# Substitutions in a minibinder against a bacterial DUF2948 protein

The starting design is a 71-residue minibinder that rests two helices and a short strand against its target, a bacterial DUF2948 domain-containing protein. All structures and binding effects described here are computed rather than measured.

Target sequence: MIVELQLKGLKNKVDSSLKLKAFDEEGLTIISSLCQDSIIKINEFGYEQKSKRFAILMNRFCHEKENNKRIRSALHFDYVQKIKMKNINTKNKDETLVMLAVRFEVASMPSGSIVIEFSGNKAINLTIENIEVFLTDIGDSWVTNRKPDHDVD

Starting design: NLSPEEIEEFMEEFIKLVLAYRERLKKGESSIFEDEESLQAFINFLVIQFERYIKRGDAAAIRKLFRFMRR

Predicted starting complex, target first:
């Protein structure tokens, strides 16, 4: 169909890794959409107080690809002053987290909170001076046998 | 539940929005995408979501996507 050809003309086959940075809410929204359904093991996030950096290693679902792939990704947030966790027991080694969204809640522009929402009413709240967030894919993707069955926001 | 006419209208608008949105993202002073491949990957993401919404006849999801892209 002509319509299908027009859509194919907008897409290119992408084998590459993502490298994104966000300094405002629009960029954060884009990163959030690409990180939805990421799987995080309980011991693969942490805060480095000296650098004020909160980092997450995750198995990101490649929503930008058509072949049900996942890839290791690093997501980190800078200028983080304070961290609170809701309904997350860091001693529970069997727990994995499924990321739903990353949102900014302004307090006094450019400062506020980044809220990382996970399934099961779980969250991490980062008090930040400003938005500075980086998403970087690491290594090669792999095929998964599980496909998310919901809309990506 | 989308008529052929609705599908064609949505398709025409989506193509226009993608082209405009791609150009806006390239012109930003603080580029979100560190390389062209990352920008193209995000465009692929948008196309894949739109295709899904068209196939299931989800006009509300399509309109939400368009509002996002028009920002």
């Amino acid at each position: 169909m002509i319509v299908e050809l027009q859509l194919k003309g907008l897409k290119n086959k992408v084998d590459s890794s993502l490298k994104l940075k966000a300094f405002d809410e629009e960029g954060l929204t884009i990163i959030s959409s690409l990180c939805q359904d990421s799987i995080i093991k309980i011991n693969e996030f942490g805060y480095e107080q000296k650098s004020k950096r909160f980092a997450i290693l995750m198995n990101r679902f490649c929503h930008e690809k058509e072949n049900n792939k996942r890839i290791r990704s690093a997501l980190h947030f800078d200028y983080v002053q304070k961290i609170k966790m809701k309904n997350i027991n860091t001693k529970n080694k069997d727990e994995t987290l499924v990321m739903l969204a990353v949102r900014f809640e302004v307090a006094s522009m450019p400062s506020g909170s980044i809220v990382i929402e996970f399934s099961g009413n779980k969250a991490i709240n980062l008090t930040i001076e400003n938005i500075e967030v980086f998403l970087t894919d690491i290594g090669d993707s792999w095929v998964t046998n599980r496909k998310p069955d919901h809309d990506v926001d | 539940n989308l008529s052929p006419e609705e599908i064609e209208e949505f398709m025409e608008e989506f193509i226009k929005l993608v082209l405009a949105y791609r150009e806006r993202l390239k012109k930003g002073e603080s580029s979100i995408f560190e390389d062209e491949e990352s920008l193209q990957a995000f465009i692929n993401f948008l196309v894949i979501q739109f295709e899904r919404y068209i196939k299931r006849g989800d006009a509300a999801a399509i309109r939400k996507l368009f509002r996002f892209m028009r920002r």

The binder's first helix covers target Val3, Leu7 and Leu10. Binder Ile32 and Glu34, in and just after the strand, form backbone hydrogen bonds with target Lys21 and Lys19. The second helix sets Phe42 against target Ile30 and Leu34, and Phe45 among target Ser33, Leu34, His63, Glu64 and Val152. Each variant carries binder substitutions made on the best design so far.

## 1. I32K and Q49D

The I32K/Q49D mutant is expected to bind the target far less avidly than the starting design. Binder Ile32 originally lies against target Leu20 and Gly27, while Gln49, in the second helix, grazes target His63 and Val152. The variant cannot be placed reliably, so a penalty for bringing charge near nonpolar surface is only a possibility. Neither substitution is kept.

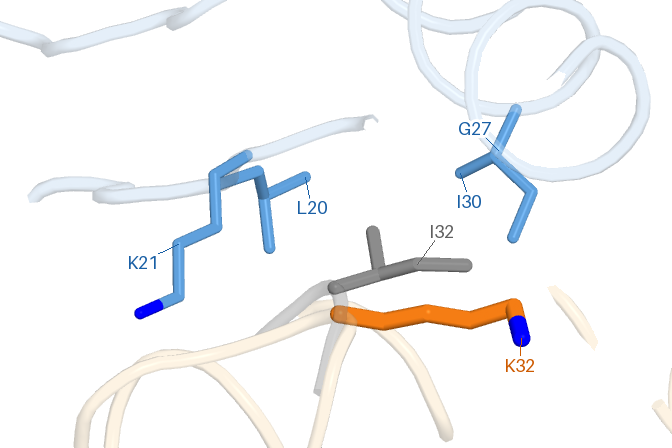
I32K beside target Leu20, Lys21, Gly27 and Ile30, with the old side chain gray, the new one orange and target residues blue. Here and below, any dashes link polar atoms that lie close in one sampled model; the text follows the consensus of the predictions, so the two can differ.

## 2. E8Q and M11K

The E8Q/M11K variant is predicted to bind more avidly than the starting design. In the first helix, Gln8 reaches target Val3, whereas Glu8 has no stable partner. Binder Lys11 keeps methionine's contact with target Val3 and trades that with Leu7 for a salt bridge to Glu4. Both substitutions make the helix more positive, which may suit this acidic neighbor. Both are carried forward.

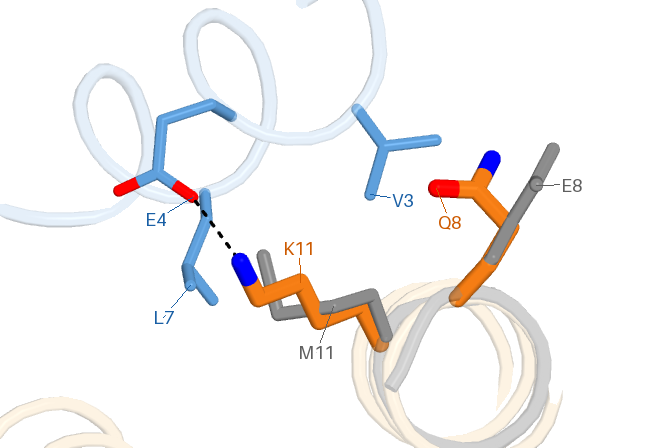
M11K and E8Q beside target Val3, Glu4 and Leu7.

## 3. Y21H and S38Q

Y21H and S38Q are predicted to reduce target engagement relative to the best design so far. In the first helix, the shorter His21 loses tyrosine's hydrogen bond to target Glu26. In the second, Gln38 adds a bond to the target Ser17 backbone and lies along Leu18 to Leu20, but binder Glu34 loses its backbone pairing with target Lys19. The lost bonds may outweigh the additions, and the pair is dropped.

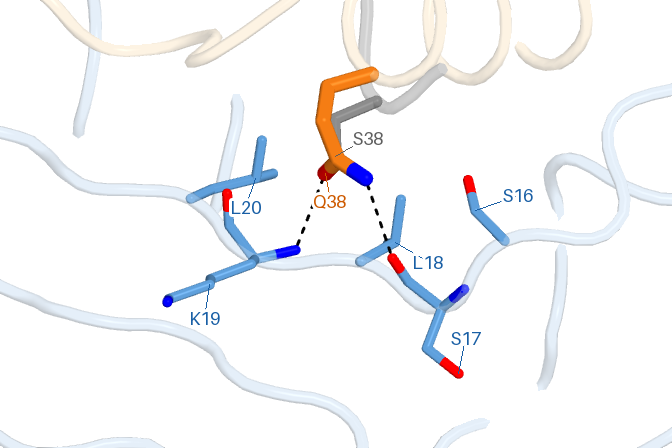
S38Q beside target Ser16 through Leu20.

## 4. A41G and F42V

Following A41G and F42V, the modelled complex is less stable. In the second helix, Gly41 largely gives up alanine's contact with target Glu64. Val42 touches target Leu20 and Ile30 but, unlike phenylalanine, misses Leu34, possibly leaving this hydrophobic patch underfilled. The variant is set aside.

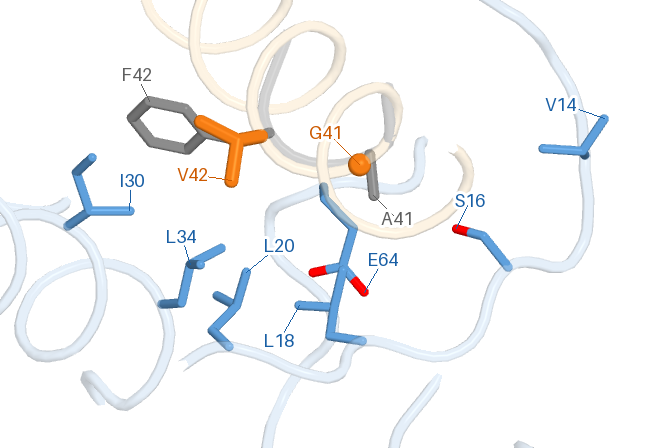
F42V and A41G beside target Leu20, Ile30, Leu34 and Glu64.

## 5. A41L and F42L

With A41L and F42L, predicted affinity falls sharply. Leu41 extends beyond target Glu64 to Val14, Ser16, Leu18 and Lys65. However, Leu42 loses target Leu34 and only brushes Ile30, and binder Phe33 leaves target Leu20 and Ile30. New contacts, mostly with loops, apparently cannot replace this hydrophobic packing. Neither substitution is retained.

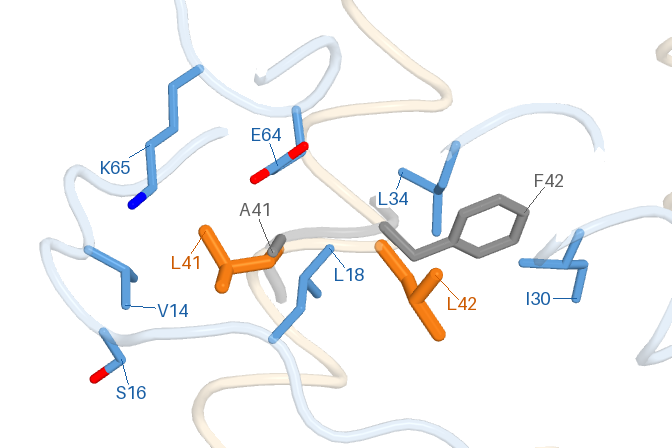
A41L and F42L beside target Val14, Leu18, Ile30, Leu34 and Glu64.

## 6. K11F and F68E

The K11F/F68E mutant is expected to bind far less avidly than the best design so far. K11F removes the charge that pairs with target Glu4, and F68E puts a carboxylate where a third-helix ring meets target Thr29. No dependable binding arrangement emerges, so contacts cannot show which matters more. Both are discarded.

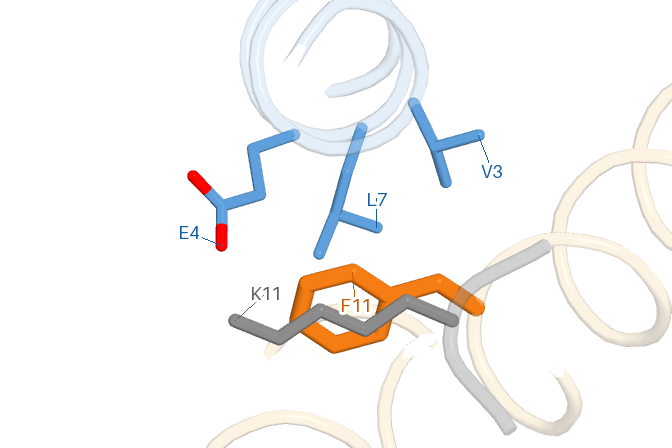
K11F beside target Val3, Glu4 and Leu7.

## 7. K11Q and A41Q

The K11Q/A41Q variant is predicted to bind less avidly than the best design so far. Binder Gln11 still touches target Val3 but cannot form the salt bridge to Glu4. Gln41 exchanges target Glu64 for Val14, Leu18 and a hydrogen bond to the Ser16 backbone. Either the lost charge or the bulk at position 41 could be responsible, and neither change is kept.

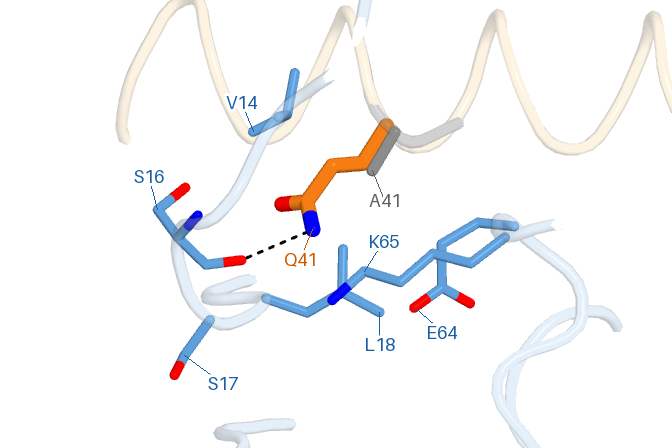
A41Q beside target Val14, Ser16, Leu18 and Glu64.

## 8. S30L and E51D

The computed effect of S30L and E51D is weaker target engagement. Binder Ser30, in a loop, skims target Phe23, whereas leucine finds no lasting partner. In the second helix, Asp51 is one methylene shorter than glutamate and loses the salt bridge to target Lys11. A new bridge from binder Lys64 to target Asp153 seems not to compensate. The pair is dropped.

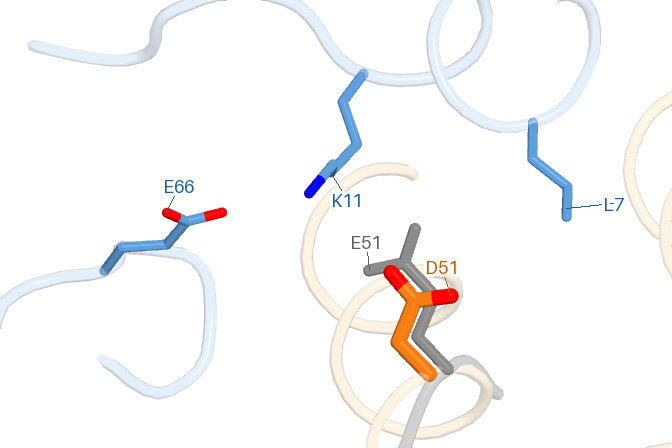
E51D beside target Leu7, Lys11 and Glu66.

## 9. E12K and A41G

Following E12K and A41G, the complex is predicted to be more stable. Binder Lys12 touches target Val3 as glutamate does, Gly41 mostly withdraws from target Glu64, and binder Arg24 loses its salt bridge to target Glu26. These contacts do not explain the gain. Both substitutions are carried forward, and glycine's presence here suggests that F42V is the liability in variant 4.

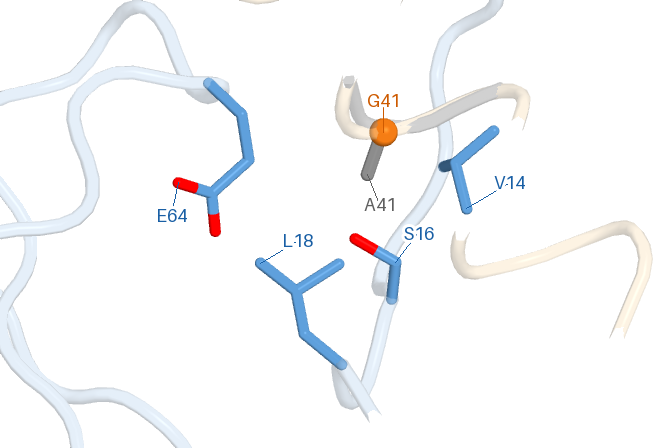
A41G beside target Val14, Ser16, Leu18 and Glu64.

## 10. K11N and E37S

With K11N and E37S, expected affinity stays about where it is. Binder Asn11 retains target Val3 but loses Leu7 and the Glu4 salt bridge. In the second helix, Ser37 only skirts target Val14, Ser16 and Ser17, all of which glutamate engages. Neither set of lost contacts appears essential. The best design so far is unchanged.

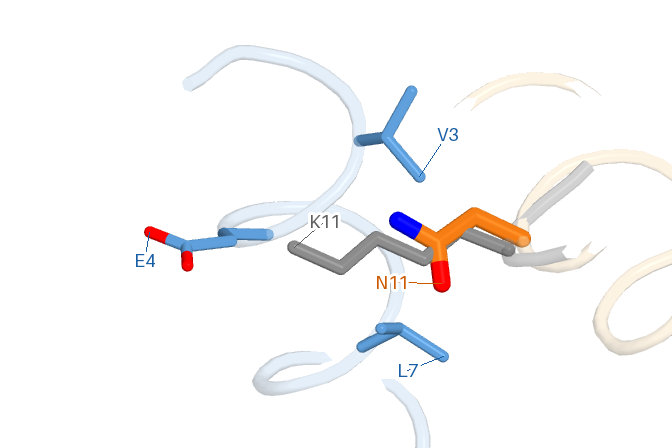
K11N beside target Val3, Glu4 and Leu7.

## 11. I32E and E34L

The I32E/E34L mutant is expected to bind less avidly than the best design so far. Both backbone bonds to the target strand persist, and binder Leu34 lies along target Lys19 to Lys21. Glu32, however, loses isoleucine's contact with target Leu20 and sits near target Asp24. Lost packing and charge repulsion are plausible causes, and the variant is set aside.

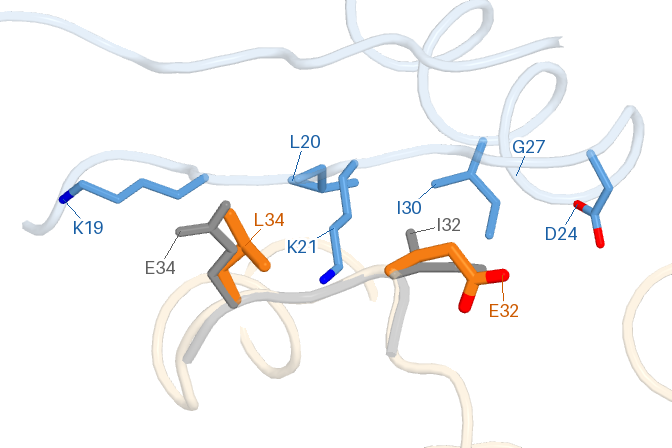
I32E and E34L beside target Lys19, Leu20, Lys21 and Asp24.

## 12. F42E and E51K

The F42E/E51K variant is predicted to bind far less avidly than the best design so far. Its position on the target is uncertain, so any explanation rests on the earlier contacts. Glu42 would bring charge to hydrophobic target Ile30 and Leu34. Lys51 would face like charge at target Lys11, although it might suit nearby Glu66. Both are discarded.

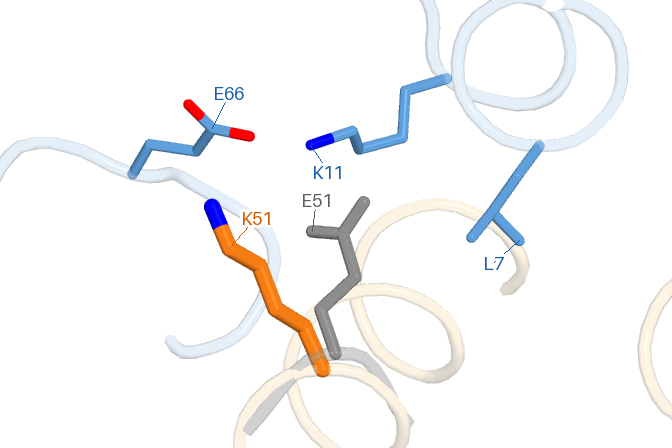
E51K laid onto the earlier design's pose, beside target Leu7, Lys11 and Glu66.

## 13. S31V and I32S

S31V and I32S are predicted to improve target engagement. Binder Ser31 hardly reaches the target, whereas Val31 settles against target Leu20 and Ile30. Ser32 leaves target Leu20 and Gly27 for Phe23 while keeping the backbone bond to Lys21. Binder Ser30 gains hydrogen bonds to the target Phe23 backbone and to Asp24, and the salt bridge to target Glu26 passes from binder Arg71 to Arg24. Moving the hydrophobic side chain by one position may allow longer strand pairing. Both substitutions are carried forward.

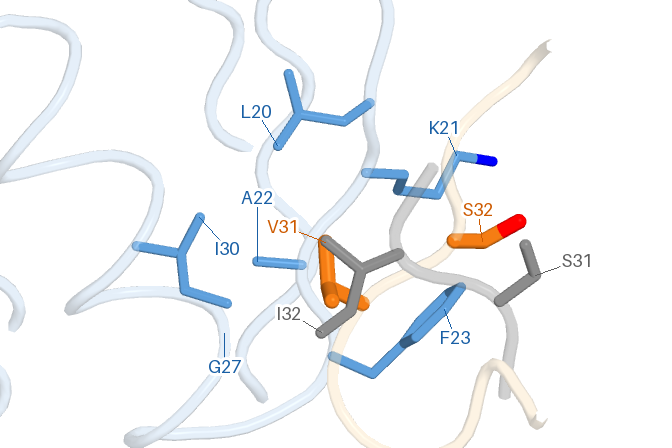
I32S and S31V beside target Leu20, Lys21, Phe23 and Ile30.

## 14. E34S and R71P

Following E34S and R71P, the modelled complex is about equally stable. Ser34 preserves the pairing with target Lys19 and adds a hydrogen bond to its backbone, suggesting that the main chain matters most here. Terminal Pro71 gives up only a marginal contact with target Glu26, though binder Arg24 also loses its bridge to that residue. The pair is not adopted.

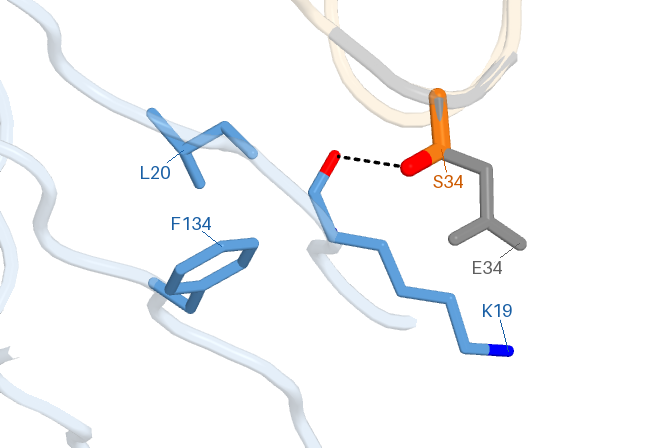
E34S beside target Lys19, Leu20 and Phe134.

## 15. L19K and S32Q

With L19K and S32Q, predicted affinity is essentially unchanged. In the first helix, binder Lys19 touches target Leu10 as leucine does, presumably through its aliphatic stem. Gln32 reproduces serine's backbone bond to target Lys21 and its contact with Phe23. The best design so far stands.

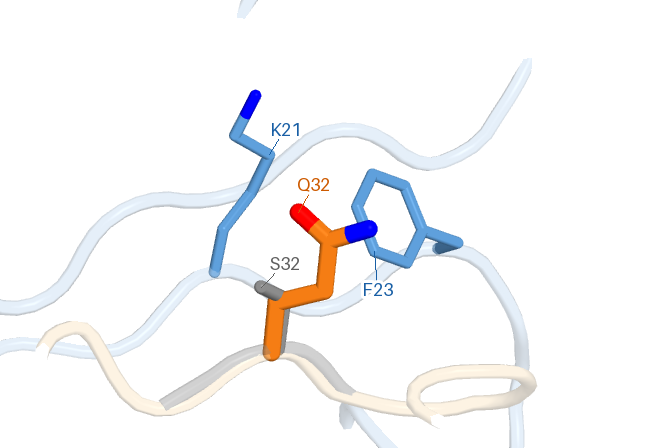
S32Q beside target Lys21 and Phe23.

## 16. L25F and G41S

The L25F/G41S mutant is expected to bind far less avidly than the best design so far. Phe25, in the first helix, loses leucine's faint contact with target Ile30, while Ser41 meets target Glu64. Binder Ser30 loses its hydrogen bonds to target Phe23 and Asp24. Disturbed strand pairing may contribute, but the loss cannot be assigned to either substitution. Neither is kept.

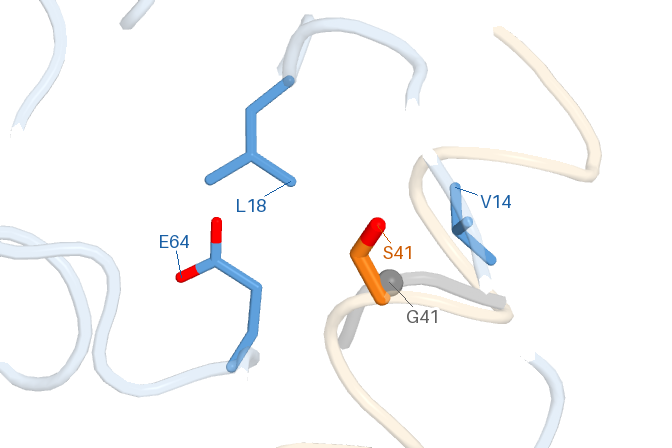
G41S beside target Val14, Leu18 and Glu64.

## 17. K11Y and F68W

The K11Y/F68W variant is predicted to bind about as well as the best design so far. Binder Tyr11 covers target Val3, Glu4 and Leu7 without a salt bridge, and Trp68 spreads from target Thr29 to Ile30 and Ser33. Packing lost elsewhere on target Leu7 and Leu10 may offset this. The pair is not adopted, but tolerance of a ring at position 11 points toward F68E as the problem in variant 6.

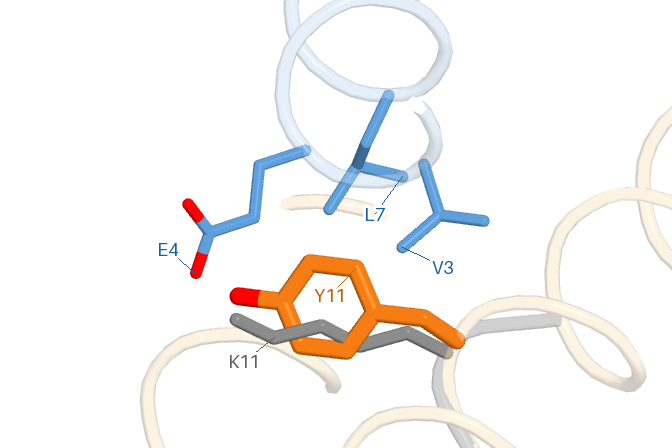
K11Y beside target Val3, Glu4 and Leu7.

## 18. V18F and N44R

The computed effect of V18F and N44R is reduced target engagement. Phe18 keeps valine's contact with target Leu10. In the second helix, Arg44 keeps asparagine's contacts with target Lys11 and Asn12 and adds a bond to the Glu64 backbone. Binder Lys12 and Leu19 lose target Val3 and Leu10, respectively, so the added bulk may unsettle the first helix. The pair is dropped.

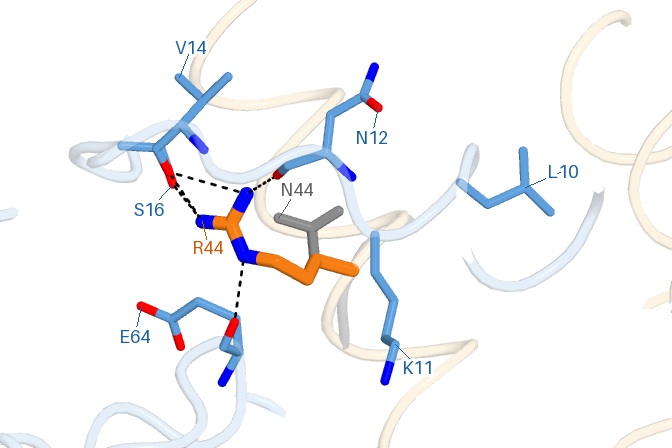
N44R beside target Leu10, Lys11, Asn12 and Glu64.

## The final design and what the target favors

Variant 13 is the best overall, with far better predicted binding than the starting design. It carries E8Q, M11K, E12K, S31V, I32S and A41G.

Final design: NLSPEEIQEFKKEFIKLVLAYRERLKKGESVSFEDEESLQGFINFLVIQFERYIKRGDAAAIRKLFRFMRR

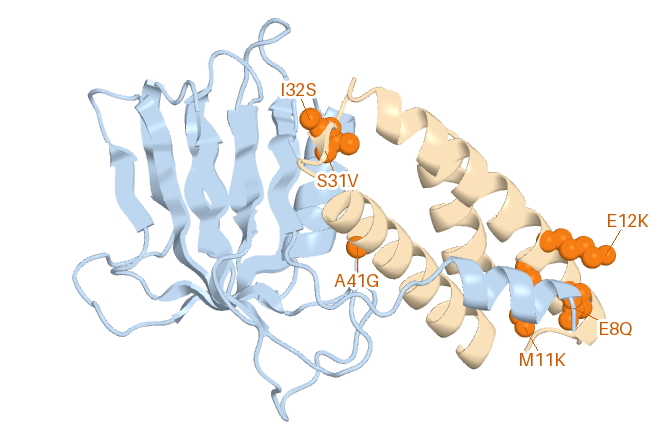
The final complex, with the target pale blue, the binder pale orange and side chains that differ from the start as orange spheres.

Because substitutions come in pairs, preferences at single positions are inferences. The predictions favor hydrophobic cover of target Leu20, Ile30 and Leu34, supplied by binder Val31, Phe33, Phe42 and Phe45. Alongside it, they favor backbone pairing through binder positions 30, 32 and 34, with serine at 30 and, once Val31 is present, a neutral polar residue at 32. Position 41 appears best kept very small, and Glu51 has the length to reach target Lys11.

The first helix covers target Leu7 and Leu10 with nonpolar side chains at positions 14, 15, 18 and 19. Lysines at binder positions 11 and 12 accompany predicted gains, although position 11 also accepts asparagine or tyrosine. The predictions disfavor replacing Phe42, placing charge at binder positions 32 or 68, and adding bulk that wins new contacts at the expense of existing hydrophobic packing or strand pairing.